Replacements in a nanobody against a Rhodospirillaceae DUF6898 domain-containing protein

The target was a DUF6898 domain-containing protein from Rhodospirillaceae: MSRHPGYSPTGRQVLFEFVYQGAYVKVSAIDPETGTEVSIVGDPTRGREALKWVAANKLAYVLKRGGAKGGGATR

The starting nanobody, numbered sequentially along its chain, was: QVQLVESGGGLVQAGGSLRLSCGASGTISSLIIMGWYRQASGKQRELVASILGGFNTEYADSVKGRFTISRDNAKNTVYLQMNSLKPEDTAVYYCKAEVLRGDWIYAYWGQGTQVTVSS

Predicted starting complex, target first:
Amino acid sequence: MSRHPGYSPTGRQVLFEFVYQGAYVKVSAIDPETGTEVSIVGDPTRGREALKWVAANKLAYVLKRGGAKGGGATR
Amino acid sequence: QVQLVESGGGLVQAGGSLRLSCGASGTISSLIIMGWYRQASGKQRELVASILGGFNTEYADSVKGRFTISRDNAKNTVYLQMNSLKPEDTAVYYCKAEVLRGDWIYAYWGQGTQVTVSS
């Protein structure tokens, strides 16, 4: 698996991982500053930019709630 | 559960303009992406435009410079301004909403509205 740099809706740098699982793709968004990681599952044919946007949106929501935790984000 | 209601389709002369509207209702708290797709007779449904958030938009190459998607988040409504219409734009236009529920993206579709461009 490899992580790809990108930007969240707030302009903050975010790392993305894509795992294709047949009919589904799991997209993880990782905040490198806090190590916070979230995931979403979508249609593998939708397009990577749309999938990244949804994952980044979920990450931004989680970070805003103050649920961020350090560590663990390198996998 | 999301309901999409389209309006603004119709018959128009080539070179003319139409504005499509699509209002979303129901369980819309996780509504992330809205967009427009079209399907011409005998063809596959294709993306026309989508709006991912703020000013982040996608357009089919065939409509760039002629069509503009916009969104009113307070009304959960997406618009498609279609200018310089051509007979090749004739199709049923469908509104699509994508929502995140838990970890999963779900897609909802409107019923479609016919756009016919006469030469």
């Amino acid at each position: 698996m490899s992580r790809h740099p990108g930007y969240s809706p707030t302009g903050r740098q975010v790392l993305f991982e894509f795992v294709y699982q047949g009919a589904y793709v799991k997209v993880s968004a990782i905040d490198p500053e806090t190590g916070t990681e979230v995931s979403i599952v979508g249609d593998p044919t939708r397009g990577r930019e749309a999938l990244k946007w949804v994952a980044a949106n979920k990450l931004a929501y989680v970070l805003k709630r103050g649920g961020a935790k350090g560590g663990g984000a390198t996998r | 559960q999301v309901q999409l209601v389209e309006s603004g389709g119709g018959l128009v002369q080539a070179g003319g303009s139409l504005r499509l509207s699509c209002g979303a209702s129901g369980t819309i708290s996780s509504l992330i992406i809205m967009g427009w797709y079209r399907q011409a007779s005998g063809k596959q449904r294709e993306l026309v435009a989508s709006i991912l958030g703020g000013f982040n938009t996608e357009y089919a190459d065939s409509v760039k410079g002629r069509f503009t998607i916009s969104r009113d988040n307070a009304k959960n409504t997406v618009y498609l301004q279609m200018n310089s219409l051509k007979p090749e734009d004739t199709a049923v236009y469908y509104c699509k909403a994508e929502v995140l529920r838990g970890d999963w993206i779900y897609a909802y579709w409107g019923q479609g509205t016919q756009v016919t461009v006469s030469s």

Every structure and binding outcome described here was predicted by computer, and none was measured.

Round 1 tried L100H in the binder's CDR3, and against the starting design, the first parent, it was predicted to bind far more weakly. L100 had nestled against target I40, V54 and K58, whereas the variant could not be placed reliably on the target. A flat, polar ring probably made a poor substitute for leucine among these aliphatic side chains. L100 stayed.

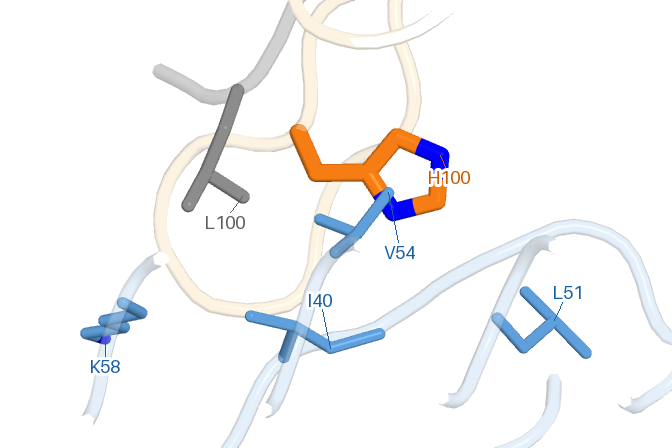
L100H laid onto the parent's pose, with the old side chain gray, the new one orange and target I40, L51, V54 and K58 blue. The close-ups each come from a single predicted structure, whose polar contacts are dashed; the text follows the consensus of the predictions, so the two can differ.

Round 2, L52M in CDR2, gave what was probably a better binder. Leucine had rested on A50 and W53 of the target helix and made a backbone hydrogen bond to W53. Methionine kept both packing partners without that bond, so its longer, flexible side chain may have fitted the surface well enough to outweigh the loss. This variant became the parent.

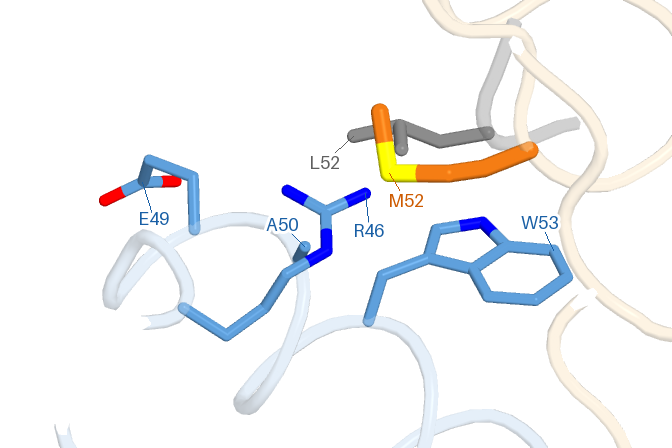
L52M with target R46, E49, A50 and W53.

Round 3 was L31I in CDR1, which, put simply, was expected to make the binder stick less tightly. Neither side chain held a steady contact with the target, so the contacts did not explain the drop. The replacement was discarded.

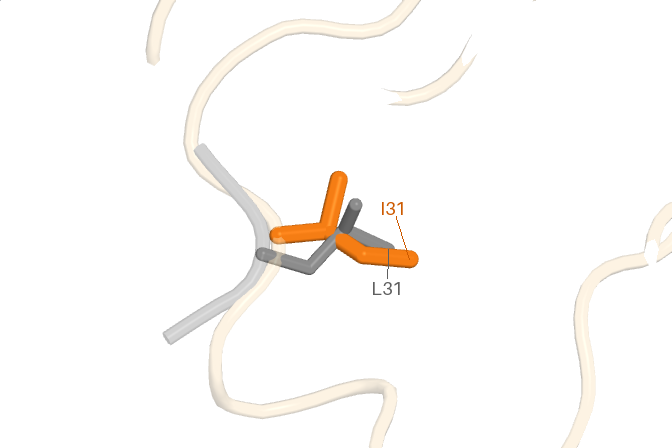
L31I, with no target residue near enough to be drawn.

Round 4 tested N56W in CDR2, and binding-wise the variant was predicted to be impaired. Asparagine had both touched and hydrogen-bonded to target W53. Tryptophan still lay against W53 and also reached target Y7, but lost the hydrogen bond. The extra aromatic surface apparently did not make up for it, and N56 stayed.

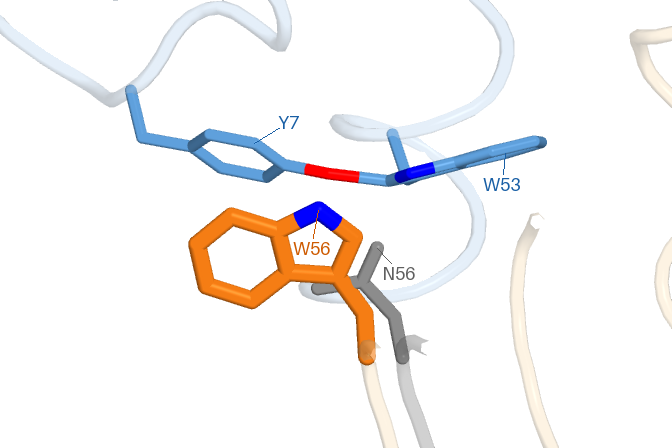
N56W with target Y7 and W53.

Round 5 set L100I against the parent, and the variant was computed to bind far more weakly. Leucine's contacts with target I40, V54 and K58 gave way to a complex with no dependable arrangement. Isoleucine is as large and about as hydrophobic as leucine but branches nearer the backbone, which suggested that shape mattered here as well as chemistry. Leucine was kept.

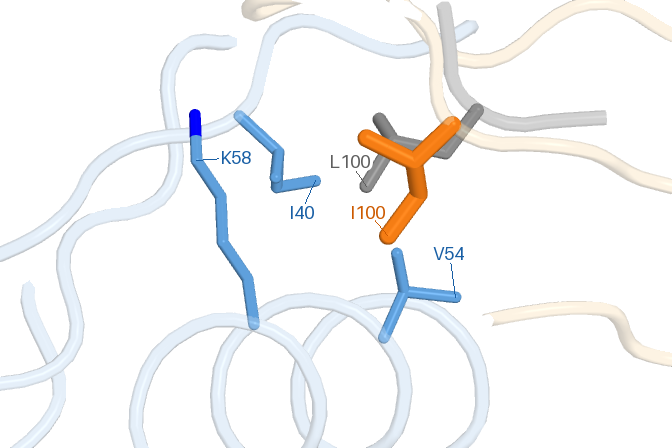
L100I with target I40, V54 and K58.

Round 6, E58Q in CDR2, produced a worse binder in the prediction. Glutamate had formed a salt bridge with target R46, which glutamine only grazed, and binder N56 also stopped packing against target W53. Since glutamine has nearly the same shape, the missing negative charge was the likely cause. The parent was retained.

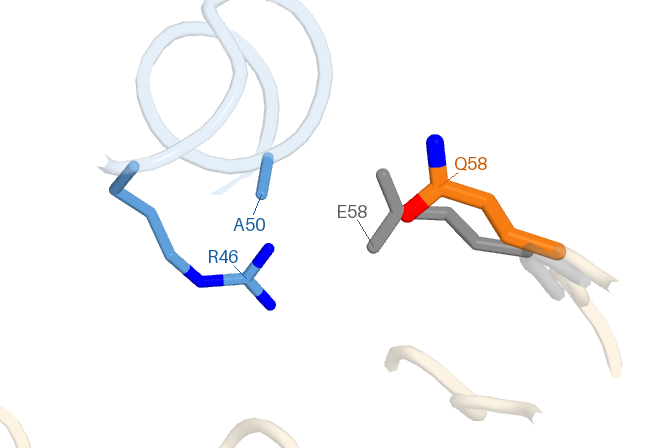
E58Q with target R46 and A50.

Round 7 brought I32S in CDR1, which was predicted to make the binder stick more tightly. Isoleucine had leaned on target V54, while serine merely brushed target W53, and the packing of binder N56 against W53 disappeared. Those losses did not explain a gain, though a smaller residue may have let the loop settle differently. I32S joined L52M in the parent.

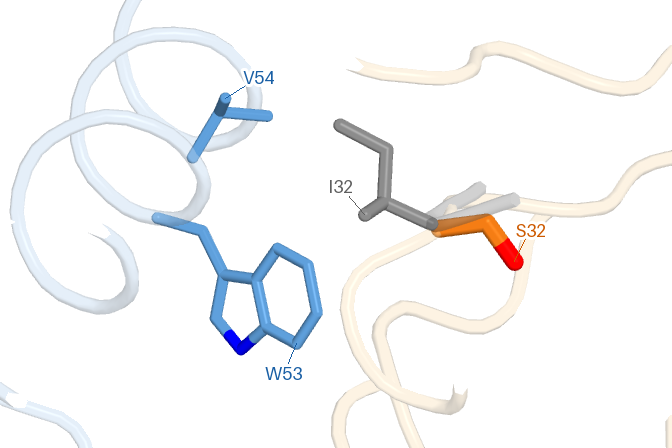
I32S with target W53 and V54.

Round 8 tried I33W in CDR1, and modelled binding was severely impaired. I33 had sat against target A50, W53 and V54, a hydrophobic patch on one face of the helix. With tryptophan, no trustworthy binding mode emerged, probably because the double ring was too large for a spot that suited a compact nonpolar residue. I33 stayed.

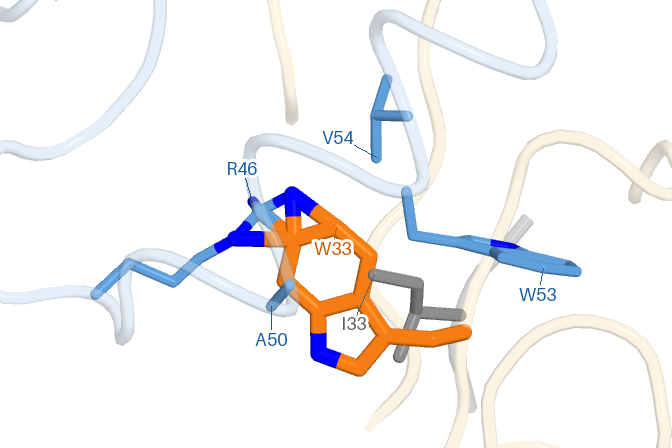
I33W with target R46, A50, W53 and V54.

Round 9 compared S50N in CDR2 with the parent, and the variant was predicted to bind much more weakly. Both side chains made only glancing contact with target R46, but the salt bridge from binder E58 to that arginine vanished. The larger asparagine may have disturbed the neighbouring charge pair, so serine was kept.

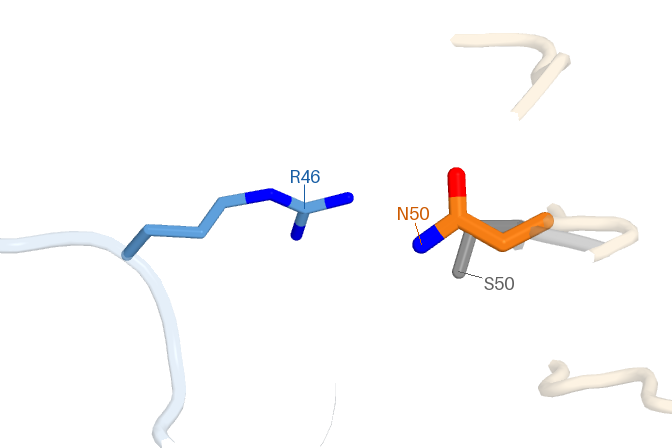
S50N with target R46.

Round 10, E58P, was computed to give a far worse binder. Proline lost the salt bridge to target R46 and found no lasting contact of its own. Binder I33 also came away from target A50 and W53, and binder M52 from A50. Beyond removing the charge, proline probably distorted the local backbone, which would explain why it fared worse than glutamine. E58 stayed.

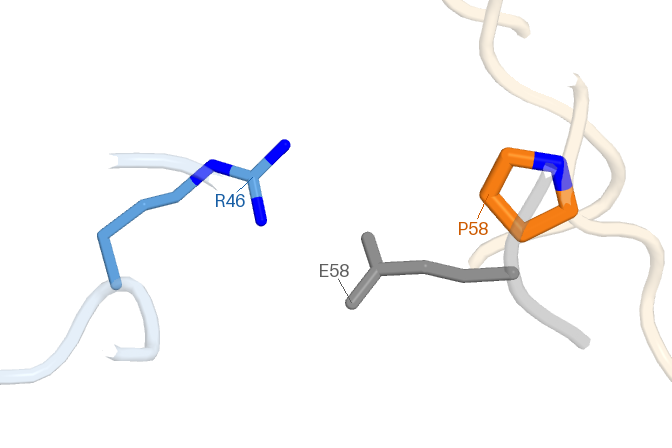
E58P with target R46.

Round 11 was S30G in CDR1, which left the binder expected to stick about as before. Serine had only skimmed target W53, and glycine had no consistent contact, so there was apparently little to lose. The parent did not change.

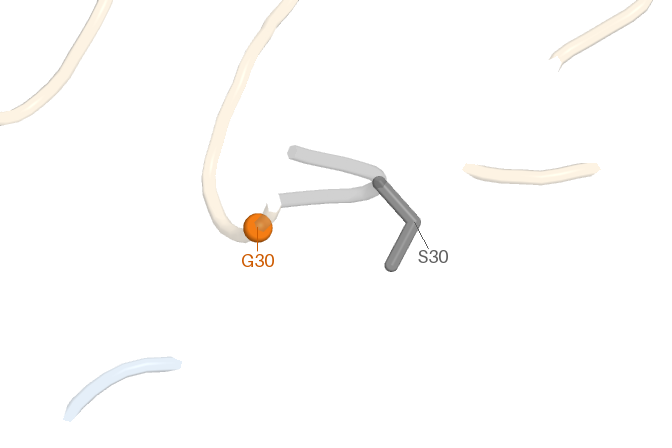
S30G, with the parent laid onto the new pose and no target residue close enough to be drawn.

Round 12 tested I33E, and predicted binding was badly impaired. Where isoleucine had covered target A50, W53 and V54, the variant had no reliable placement. Burying a carboxylate on a nonpolar patch is costly, and together with I33W this suggested that the position needed both hydrophobicity and modest size. Isoleucine was retained.

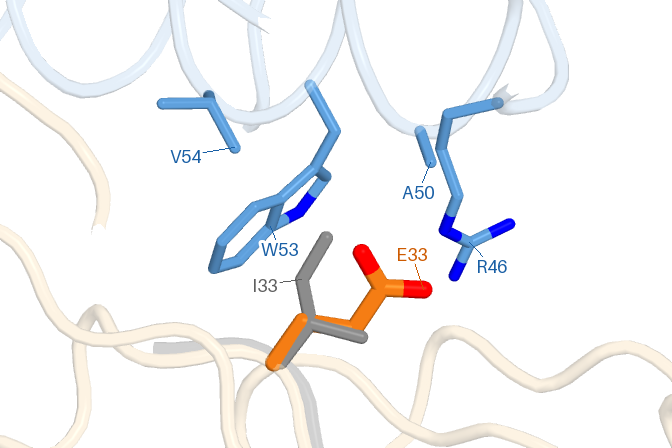
I33E laid onto the parent's pose, with target R46, A50, W53 and V54.

Round 13 put L100R up against the parent, and the variant was modelled as binding far more weakly. No convincing complex replaced the one in which leucine met target I40, V54 and K58. Arginine would have brought a long, positive side chain onto a largely nonpolar site beside a lysine, probably a mismatch in both shape and charge. It was dropped.

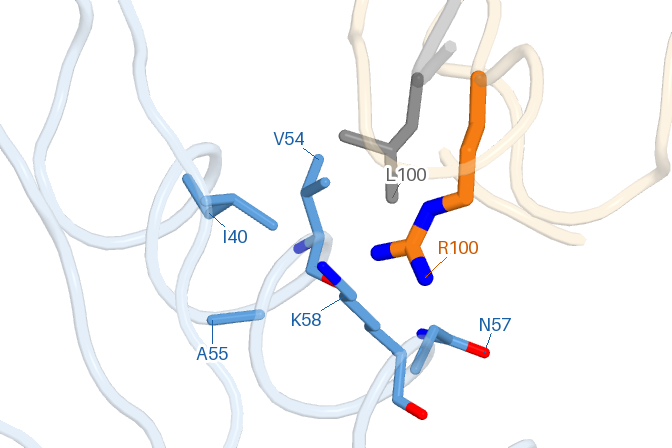
L100R laid onto the parent's pose, with target I40, V54, A55, N57 and K58.

Round 14, S30R, was probably a neutral change for predicted binding. Like serine, arginine made only marginal contact with target W53. With both glycine and arginine tolerated, this position seemed to lie at the rim of the interface. The parent kept S30.

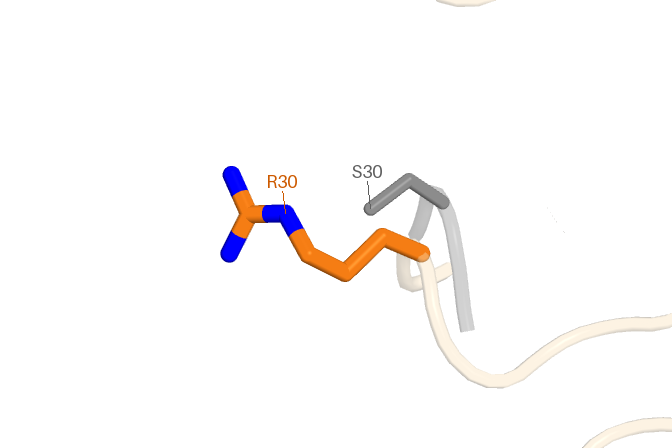
S30R, with no target residue near enough to be drawn.

Round 15 tried L100Y, which was expected to make the binder stick far less tightly. Leucine's fit against target I40, V54 and K58 was again exchanged for an uncertain pose. Tyrosine's ring was probably too bulky for a site that had not even accepted isoleucine. L100 stayed.

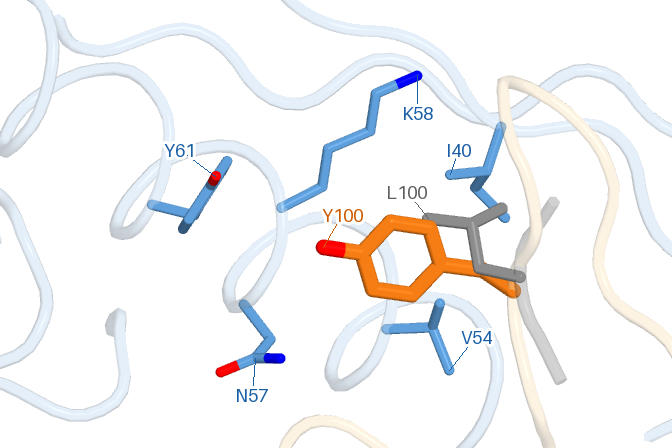
L100Y with target I40, V54, N57, K58 and Y61.

Round 16 tested G102P in CDR3, and computed binding was heavily impaired. Glycine and proline each scarcely reached target K58, so the contacts offered no explanation. Glycine can adopt backbone angles that proline cannot, and the loop may have needed them to position binder L100 and D103. Glycine was kept.

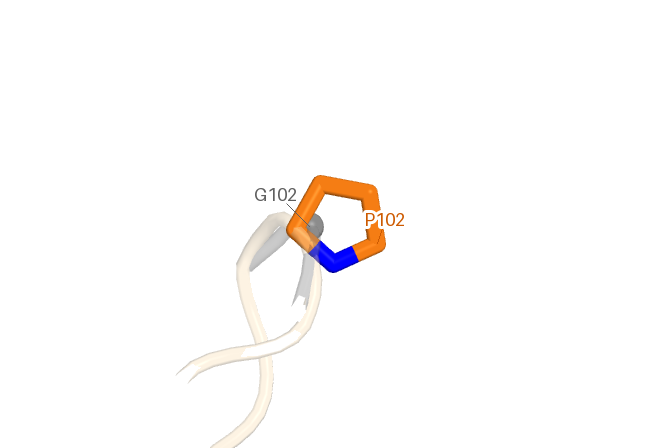
G102P, with no target residue close enough to be drawn.

Round 17 returned to L31I, and versus the current parent the variant was predicted to bind more tightly. Here L31 already lay against target N57, and isoleucine kept that contact while adding target V54. This parent differed from that of round 3 only by I32S, which had apparently brought position 31 within reach of the helix. L31I was carried forward.

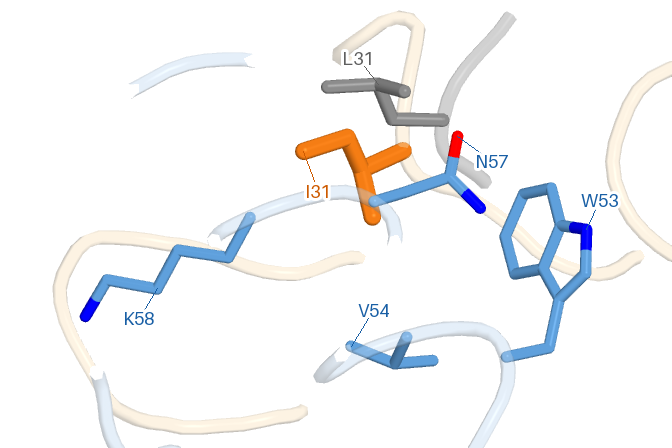
L31I with target W53, V54, N57 and K58.

The best design overall, predicted to bind far better than the start and with a confidently modelled interface, was L31I/I32S/L52M: QVQLVESGGGLVQAGGSLRLSCGASGTISSISIMGWYRQASGKQRELVASIMGGFNTEYADSVKGRFTISRDNAKNTVYLQMNSLKPEDTAVYYCKAEVLRGDWIYAYWGQGTQVTVSS

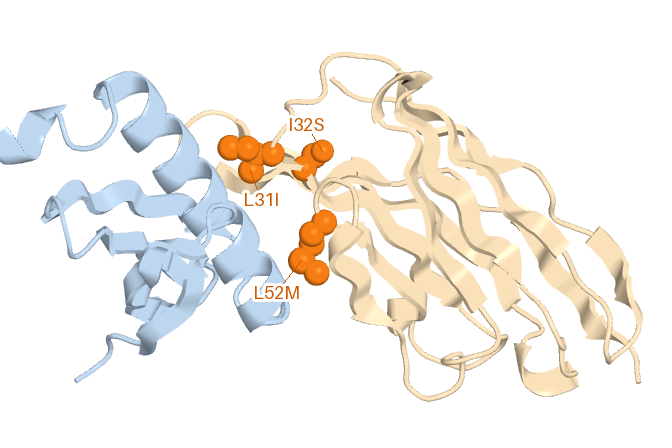
The whole final complex, with the target pale blue, the binder pale orange and the side chains of L31I/I32S/L52M as orange spheres.

For this target, the predictions favored medium-sized nonpolar side chains along its helix: binder I33 and M52 around target A50 and W53, binder I31 on target V54 and N57, and binder L100 among target I40, V54 and K58. Leucine was far ahead of every alternative tried at position 100, and isoleucine at 31 helped only once serine occupied 32.

They also favored negative charge beside target R46, supplied by binder E58 and E98, with a small serine at binder position 50. Binder K96 remained near that arginine despite its like charge. In CDR3, D103 and I105 formed backbone hydrogen bonds with target strand residue V41, D103 paired with target K58, W104 covered target Y24 and V41, and I105 lay against target I40, G42 and V54. Binder positions 96, 98 and 103 to 105 were never varied, so their preferences remained untested.

The changes to avoid, going by the predictions, were large rings or charges at binder positions 33 and 100, tryptophan at 56, proline at 58 or 102, and anything that broke the salt bridge between binder E58 and target R46.